Client: A methionine sits exposed on a helix of my target, a NIF system FeS cluster assembly NifU C-terminal domain-containing protein from Planctomycetota.

The target is: MSDLRSRVEYALKYEIAPALLLDGAGIEVLEVTDGVASVRLTGACAGCPATIMTIITSLEEELRKKVPEVEILESVP

My starting minibinder, 85 residues long, is: SVEVERLKREAKEKLRSLKAKLMFLIGLTSSARMEELMQRSSDLAEAFFNAMKKPIPSADELRSILNAMKELEREVEAEIARVLQ

Predicted starting complex, target first:
């Protein structure tokens, strides 16, 4: 049985982030527990809360299409 | 417990709804009020994740957070309405 974390990592790295993240930006999956995927955005504007919320909300929408077991995507500083 | 799992599910659904409405508001305006609402949503999300991850999550704590999310959602809806006239 595929591990949910691995499915989330694959979807974000290869299917979603290339279309949504700027060059030099990245995403690291930290934990997937109880329907919540916790990630860290790298290279993004960490001091821009509206930008971060927009990015995370967009990534969440696309991730849930591919991995519906994920209910929430959250960024951790 | 069944009640804790229900509260977790409801809070996740409310948080998604809240984030969608905040994203809409961000597209309409850039104001101190918008930033305040966004920060409060972030604070509630953090409180929720900490409460949810406890070895024995408290239904009372989760219910309190869910109620705060509902109230914040109403405030976001009112601000959207104010900005649109």
């Amino acid at each position: 049985m595929s591990d949910l974390r691995s499915r989330v990592e694959y979807a974000l790295k290869y299917e979603i982030a290339p279309a949504l993240l700027l060059d030099g930006a990245g995403i690291e999956v930290l934990e997937v527990t109880d329907g919540v995927a916790s990630v860290r955005l790298t290279g993004a504007c960490a001091g821009c809360p509206a930008t971060i919320m927009t990015i995370i909300t967009s990534l969440e929408e696309e991730l849930r299409k591919k991995v519906p077991e994920v209910e929430i995507l959250e960024s951790v500083p | 417990s069944v009640e804790v799992e229900r509260l977790k599910r409801e809070a996740k659904e409310k948080l998604r709804s809240l984030k969608a409405k905040l994203m809409f508001l961000i597209g309409l305006t850039s104001s101190a009020r918008m930033e305040e609402l966004m920060q409060r949503s972030s604070d509630l999300a953090e409180a929720f994740f900490n409460a949810m991850k406890k070895p024995i999550p408290s239904a009372d704590e989760l219910r309190s957070i869910l109620n705060a999310m509902k109230e914040l959602e109403r405030e976001v809806e009112a601000e959207i309405a104010r900005v649109l006239q």

How do they meet?

Consultant: That methionine, target Met53, lies against binder Leu22, Ile26 and Met38. The binder's first two helices also cover target Val36 and Ile72, which are bordered by acidic residues. Every structure and effect on binding here comes from computation, with no experiment behind it.

Client: Characterise the effect of swapping binder Arg16 to Met and Lys19 to Arg.

Consultant: Predicted binding is about unaltered, so the start remains our working design. On the first helix, Met16 keeps only the contact with target Ile72, shedding Arg16's other contacts and its likely repulsion from target Arg64. Arg19 still hydrogen-bonds to the target's Leu73 backbone but loses the Glu60 salt bridge. Gains and losses may cancel.

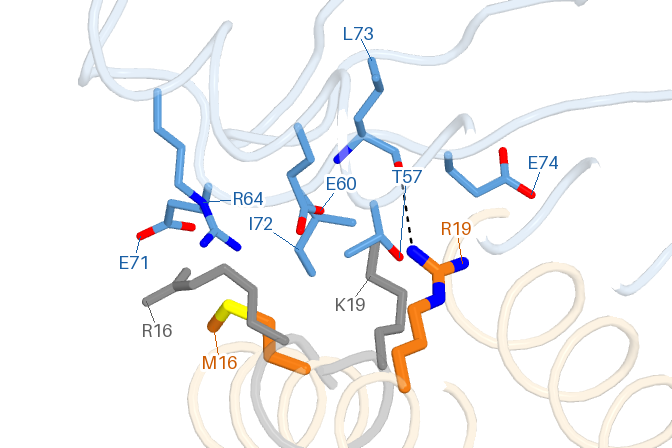
Arg16 to Met and Lys19 to Arg near target Glu60, Arg64 and Leu73, with old side chains gray, new ones orange and target residues blue. Here and below, any dashes link polar atoms that lie close in one sampled model; the description keeps to bonds found in a majority of the models.

Client: Is binding enhanced by Phe49 to Asn?

Consultant: No, the prediction is diminished binding. From the second helix, Phe49 rests against target Val36, Ile72 and Glu74. The small, polar asparagine only grazes Val36 and Glu74, probably leaving that surface poorly covered.

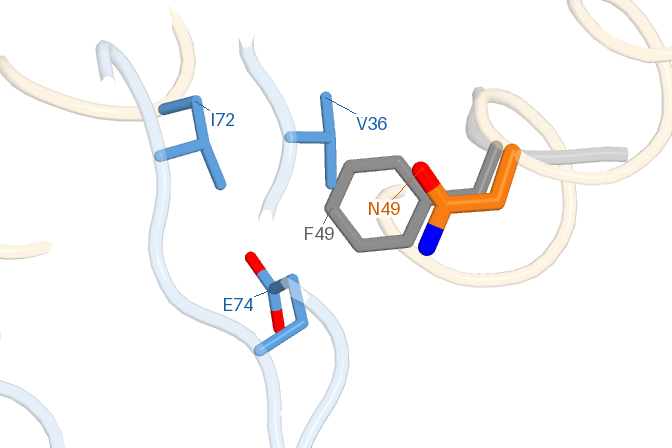
Phe49 to Asn beside target Val36, Ile72 and Glu74.

Client: Does Lys19 to Asp cost us anything?

Consultant: Yes, a great deal of predicted binding. The mutant cannot be placed reliably on the target. Presumably aspartate repels target Glu60, and its side chain cannot donate lysine's hydrogen bond to target Leu73.

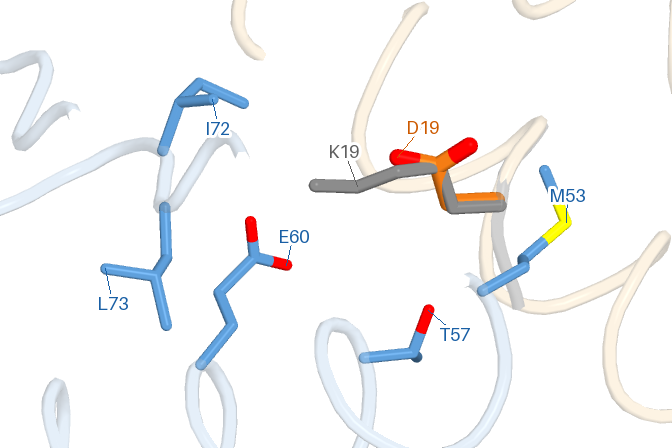
Lys19 to Asp, overlaid on the earlier pose near target Glu60 and Leu73.

Client: True or false: against the working design, Phe49 to His would favor binding.

Consultant: False; it is expected to disfavor binding. Histidine touches target Glu31 and hydrogen-bonds to target Ser38, which apparently cannot repay the loss of phenylalanine's nonpolar packing.

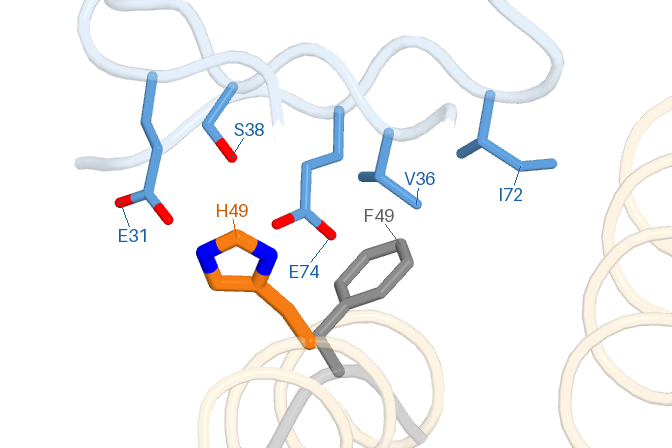
Phe49 to His among target Glu31, Val36 and Ser38.

Client: What is the effect of Glu5 to Lys with Lys19 to Leu?

Consultant: Modelled binding suffers badly, and no dependable arrangement emerges. Lys5 should relieve a repulsion from target Asp34, but leucine cannot make Lys19's polar contacts. I suspect the latter, though this mutant doesn't separate them.

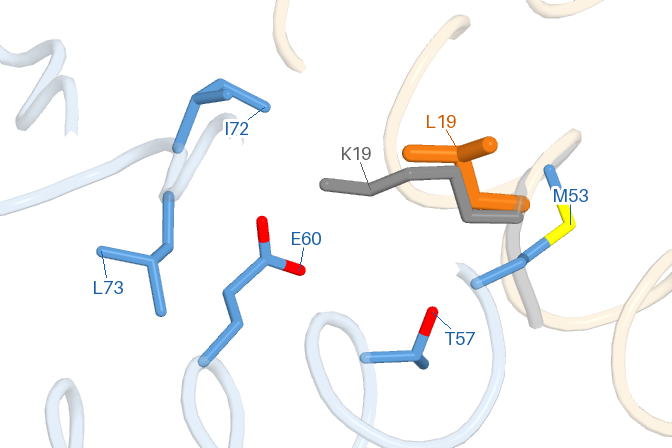
Lys19 to Leu, overlaid on the earlier pose near target Glu60 and Leu73.

Client: Does Arg16 to Glu enhance binding?

Consultant: No, computed binding is diminished. The binder sits differently, and Glu16 holds none of arginine's contacts with target Glu60, Arg64, Glu71 or Ile72. The neighbouring acids may outweigh any attraction to Arg64.

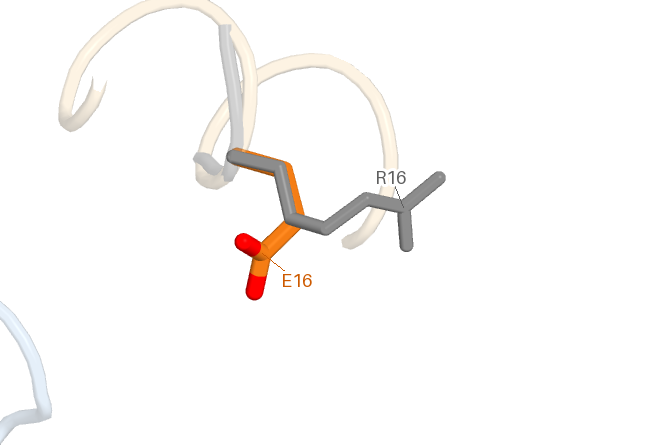
Arg16 to Glu, with the old binder laid onto the new pose.

Client: Is there a cost to Met52 to Phe?

Consultant: Yes, binding is predicted to weaken. This second-helix position still lies against target Asp34 and Val36, and the binder even adds contacts elsewhere, so the contacts don't explain the loss.

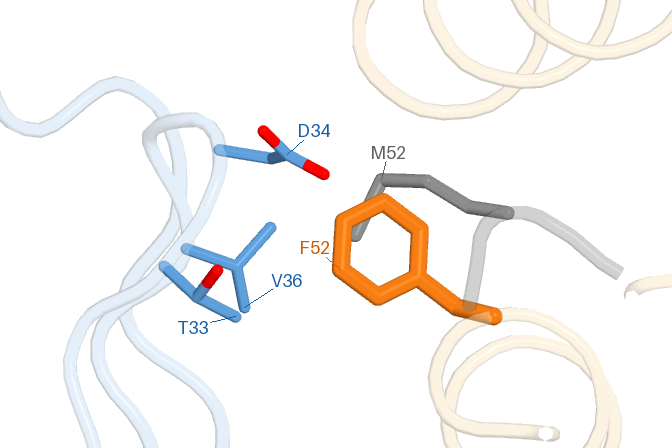
Met52 to Phe beside target Thr33, Asp34 and Val36.

Client: True or false: Leu22 to Arg with Phe49 to Asp would favor binding.

Consultant: False; the pair strongly disfavors predicted binding, leaving no trustworthy placement. Both put charges where nonpolar side chains were packed, Leu22 against target Met53 and Phe49 against target Val36, Ile72 and Glu74. Either could be responsible.

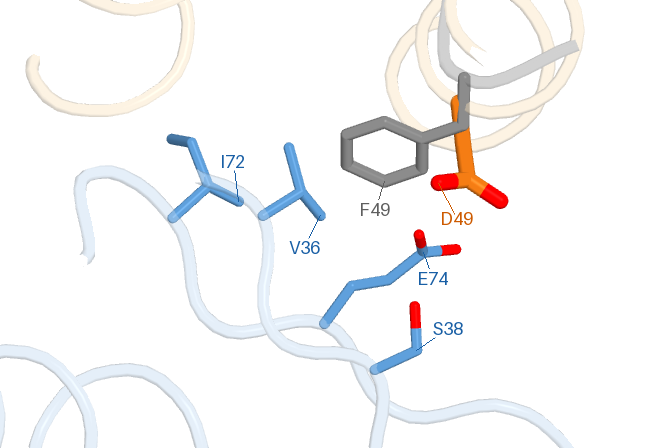
Phe49 to Asp, overlaid on the earlier pose near target Val36 and Glu74.

Client: Characterise the effect of Phe49 to Ile.

Consultant: Predicted binding improves, and this becomes the working design. Isoleucine gives up target Ile72 but keeps Val36 and Glu74. Binder Lys12 now reaches target Val36, while binder Arg16 and Lys19 gain salt bridges to target Glu60 and Glu74, respectively. A more compact nonpolar side chain may let the first helix settle closer.

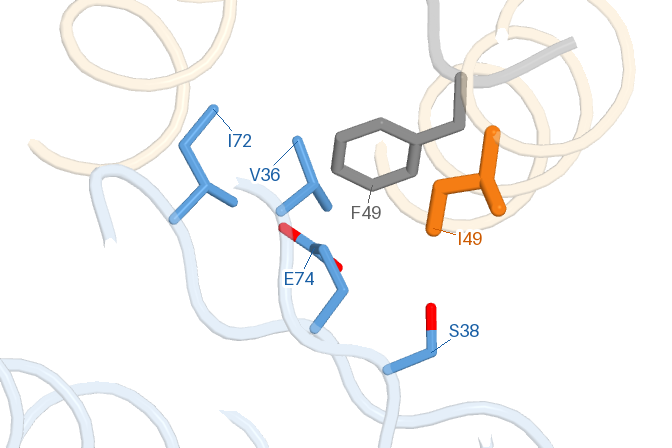
Phe49 to Ile beside target Val36, Ser38 and Glu74.

Client: Is binding enhanced by Lys19 to Ile?

Consultant: No, it is expected to fall sharply, and the mutant's placement is uncertain. Isoleucine cannot pair with target Glu60 and Glu74 or donate a side-chain hydrogen bond to Leu73, which likely explains the drop.

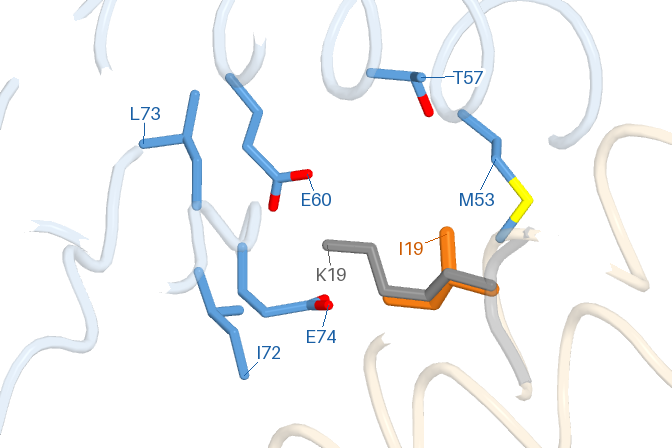
Lys19 to Ile, overlaid on the earlier pose near target Glu60, Leu73 and Glu74.

Client: Does Lys12 to Arg cost us anything?

Consultant: Yes, the predicted loss is large. On the first helix, arginine preserves the bond to the target's Asp34 backbone and the Glu71 salt bridge, but its packing shifts from target Ile72 toward Asp34 and Gly35. Its broader tip may fit poorly, though the contacts hardly explain so large a loss.

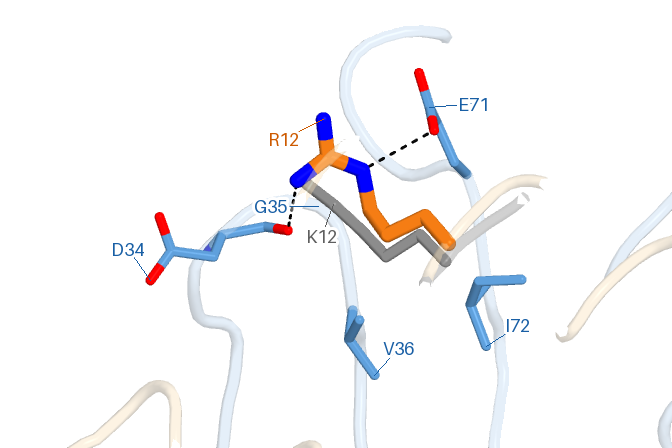
Lys12 to Arg among target Asp34, Gly35, Glu71 and Ile72.

Client: True or false: Leu15 to Val with Phe48 to Gly would favor binding.

Consultant: False; modelled binding weakens. Val15 still meets target Ile72, but Gly48 loses a glancing touch on target Val36, and binder Arg16 loses its bridge to target Glu60. Smaller side chains may loosen the interface, and glycine can destabilise a helix.

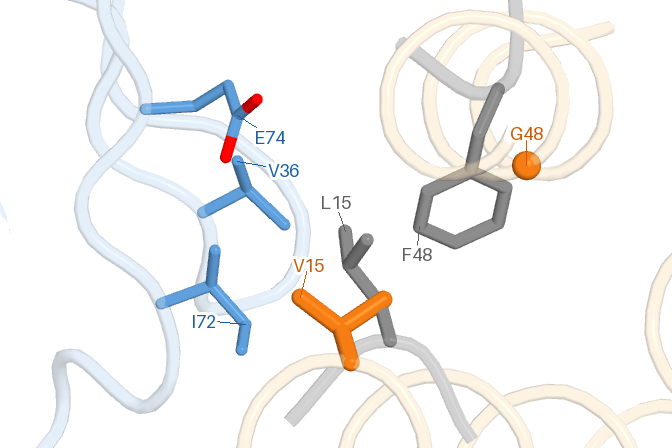
Leu15 to Val and Phe48 to Gly near target Val36 and Ile72.

Client: How do Ile26 to Trp and Lys53 to Thr affect binding?

Consultant: Computed binding is essentially unaltered, so the working design stays. Trp26 keeps target Ala50 but loses Met53, while binder Thr53 trades a salt bridge with target Glu31 for contact with Thr33. That bridge appears dispensable in this pairing.

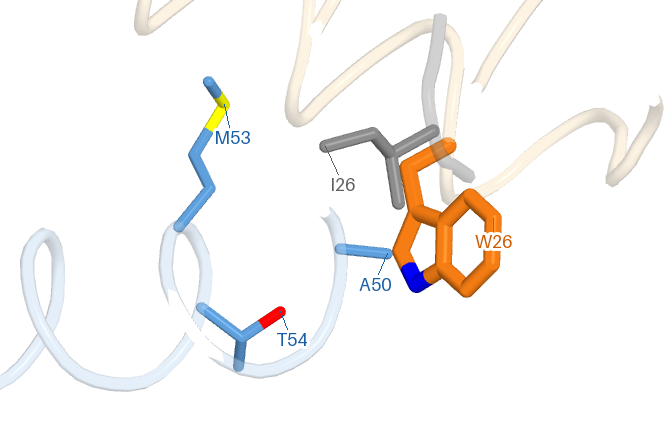
Ile26 to Trp beside target Ala50, Met53 and Thr54.

Client: Is binding enhanced by Ile26 to Leu with Met52 to Ile?

Consultant: Yes, predicted binding is enhanced, and both swaps join the working design. Leu26 touches target Ala50 but not Met53. Ile52 keeps target Val36 and moves from Asp34 to Thr33, while binder Lys53 loses its salt bridge. Isoleucine may suit that strand's shape, but neither swap can be credited alone.

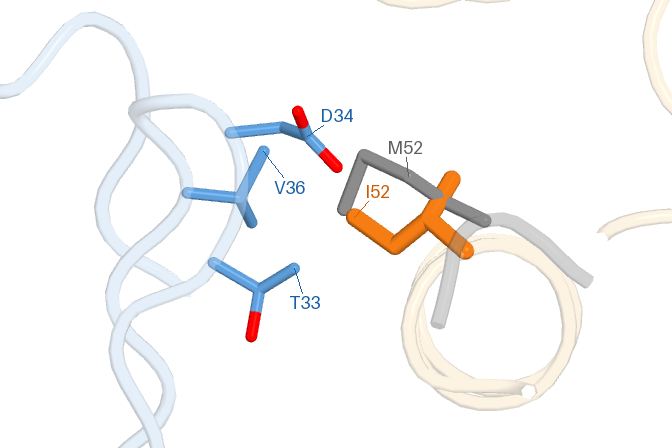
Met52 to Ile beside target Thr33, Asp34 and Val36.

Client: Do we give up anything with Lys12 to Tyr?

Consultant: Yes, binding is expected to drop. Tyrosine keeps the backbone bond to target Asp34 but loses the Glu71 salt bridge and Val36 contact. Binder Lys8 also lets go of Asp34. A new bridge from binder Arg16 to target Glu71 apparently doesn't compensate.

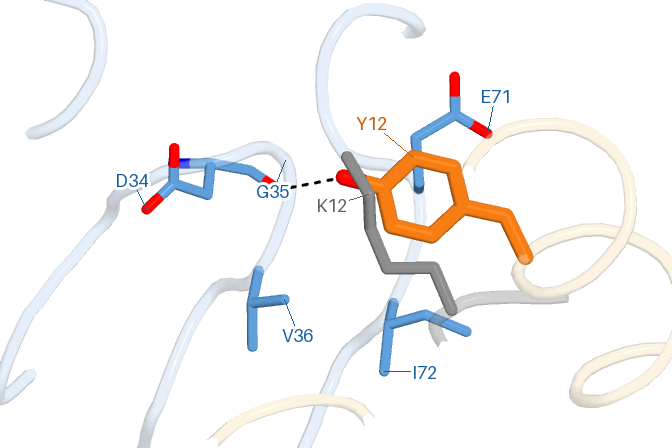
Lys12 to Tyr among target Asp34, Val36 and Glu71.

Client: True or false: Leu15 to Phe with Ile52 to Glu would favor binding.

Consultant: False; predicted binding is far weaker. Phe15 retains leucine's contacts with target Ile72 and Glu74. Glu52 leaves target Thr33 and Val36 and brings its negative charge up to Asp34. That repulsion is a plausible cause, though Phe15's bulk may contribute.

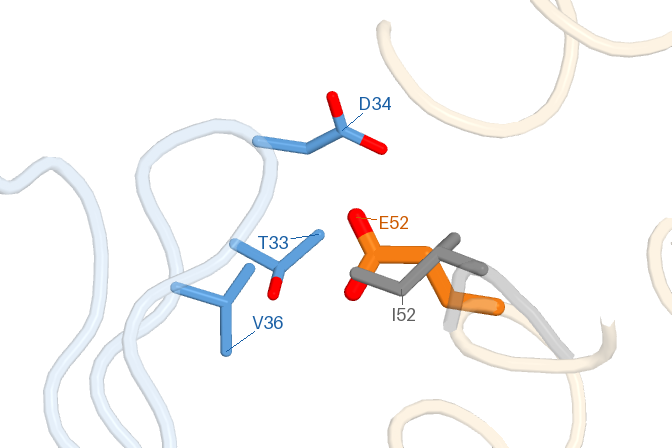
Ile52 to Glu beside target Thr33, Asp34 and Val36.

Client: Characterise the effect of Met38 to Val.

Consultant: Modelled binding improves, and the working design takes the swap. On the second helix, valine keeps target Pro49 and Met53 but releases Ala50. Binder Leu26, Met34 and Glu35 gain contacts with target Met53, Ala50 and Cys48, respectively, perhaps because the shorter side chain lets them approach.

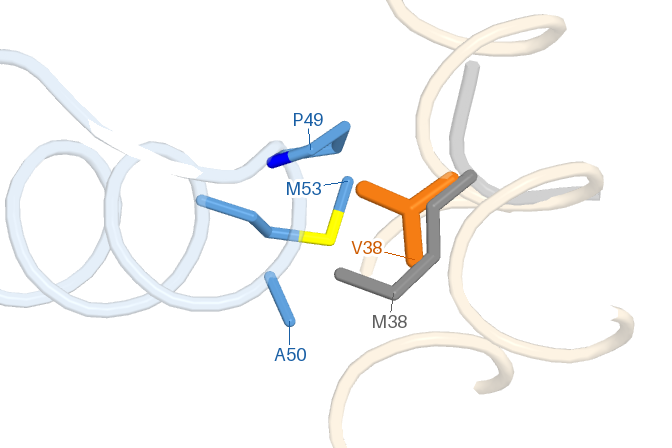
Met38 to Val beside target Pro49, Ala50 and Met53.

Client: Which design comes out best overall?

Consultant: The one combining Phe49 to Ile, Ile26 to Leu, Met52 to Ile and Met38 to Val. It is predicted to bind far better than the start, with a confidently modelled interface.

Its sequence is: SVEVERLKREAKEKLRSLKAKLMFLLGLTSSARMEELVQRSSDLAEAFINAIKKPIPSADELRSILNAMKELEREVEAEIARVLQ

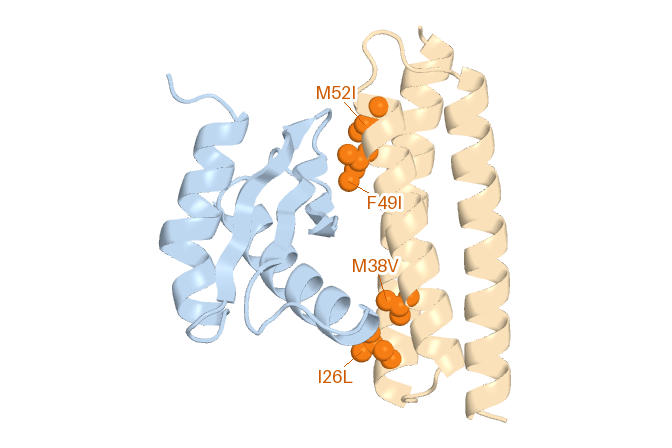
The final complex, with the target pale blue, the binder pale orange and side chains that differ from the start as orange spheres.

Client: What does this target want from a binder?

Consultant: The predictions favor positive side chains on the first helix that both meet the target's acids and hydrogen-bond to its backbone. Binder position 12 prefers lysine, even over arginine. Position 19 favors lysine, with arginine tolerated alongside Met16, whereas every mutant with an acidic or nonpolar residue there fares far worse.

They also favor compact nonpolar side chains: isoleucine at binder position 49 over target Val36, and valine at 38 against target Pro49 and Met53. Binder Leu26 and Ile52 help as a pair. They disfavor polar replacements at 49, phenylalanine at 52, and trimming 15 and 48 together. Acids at 16 or 19 look best avoided, and probably at 49 and 52 too, where they appear only alongside other swaps.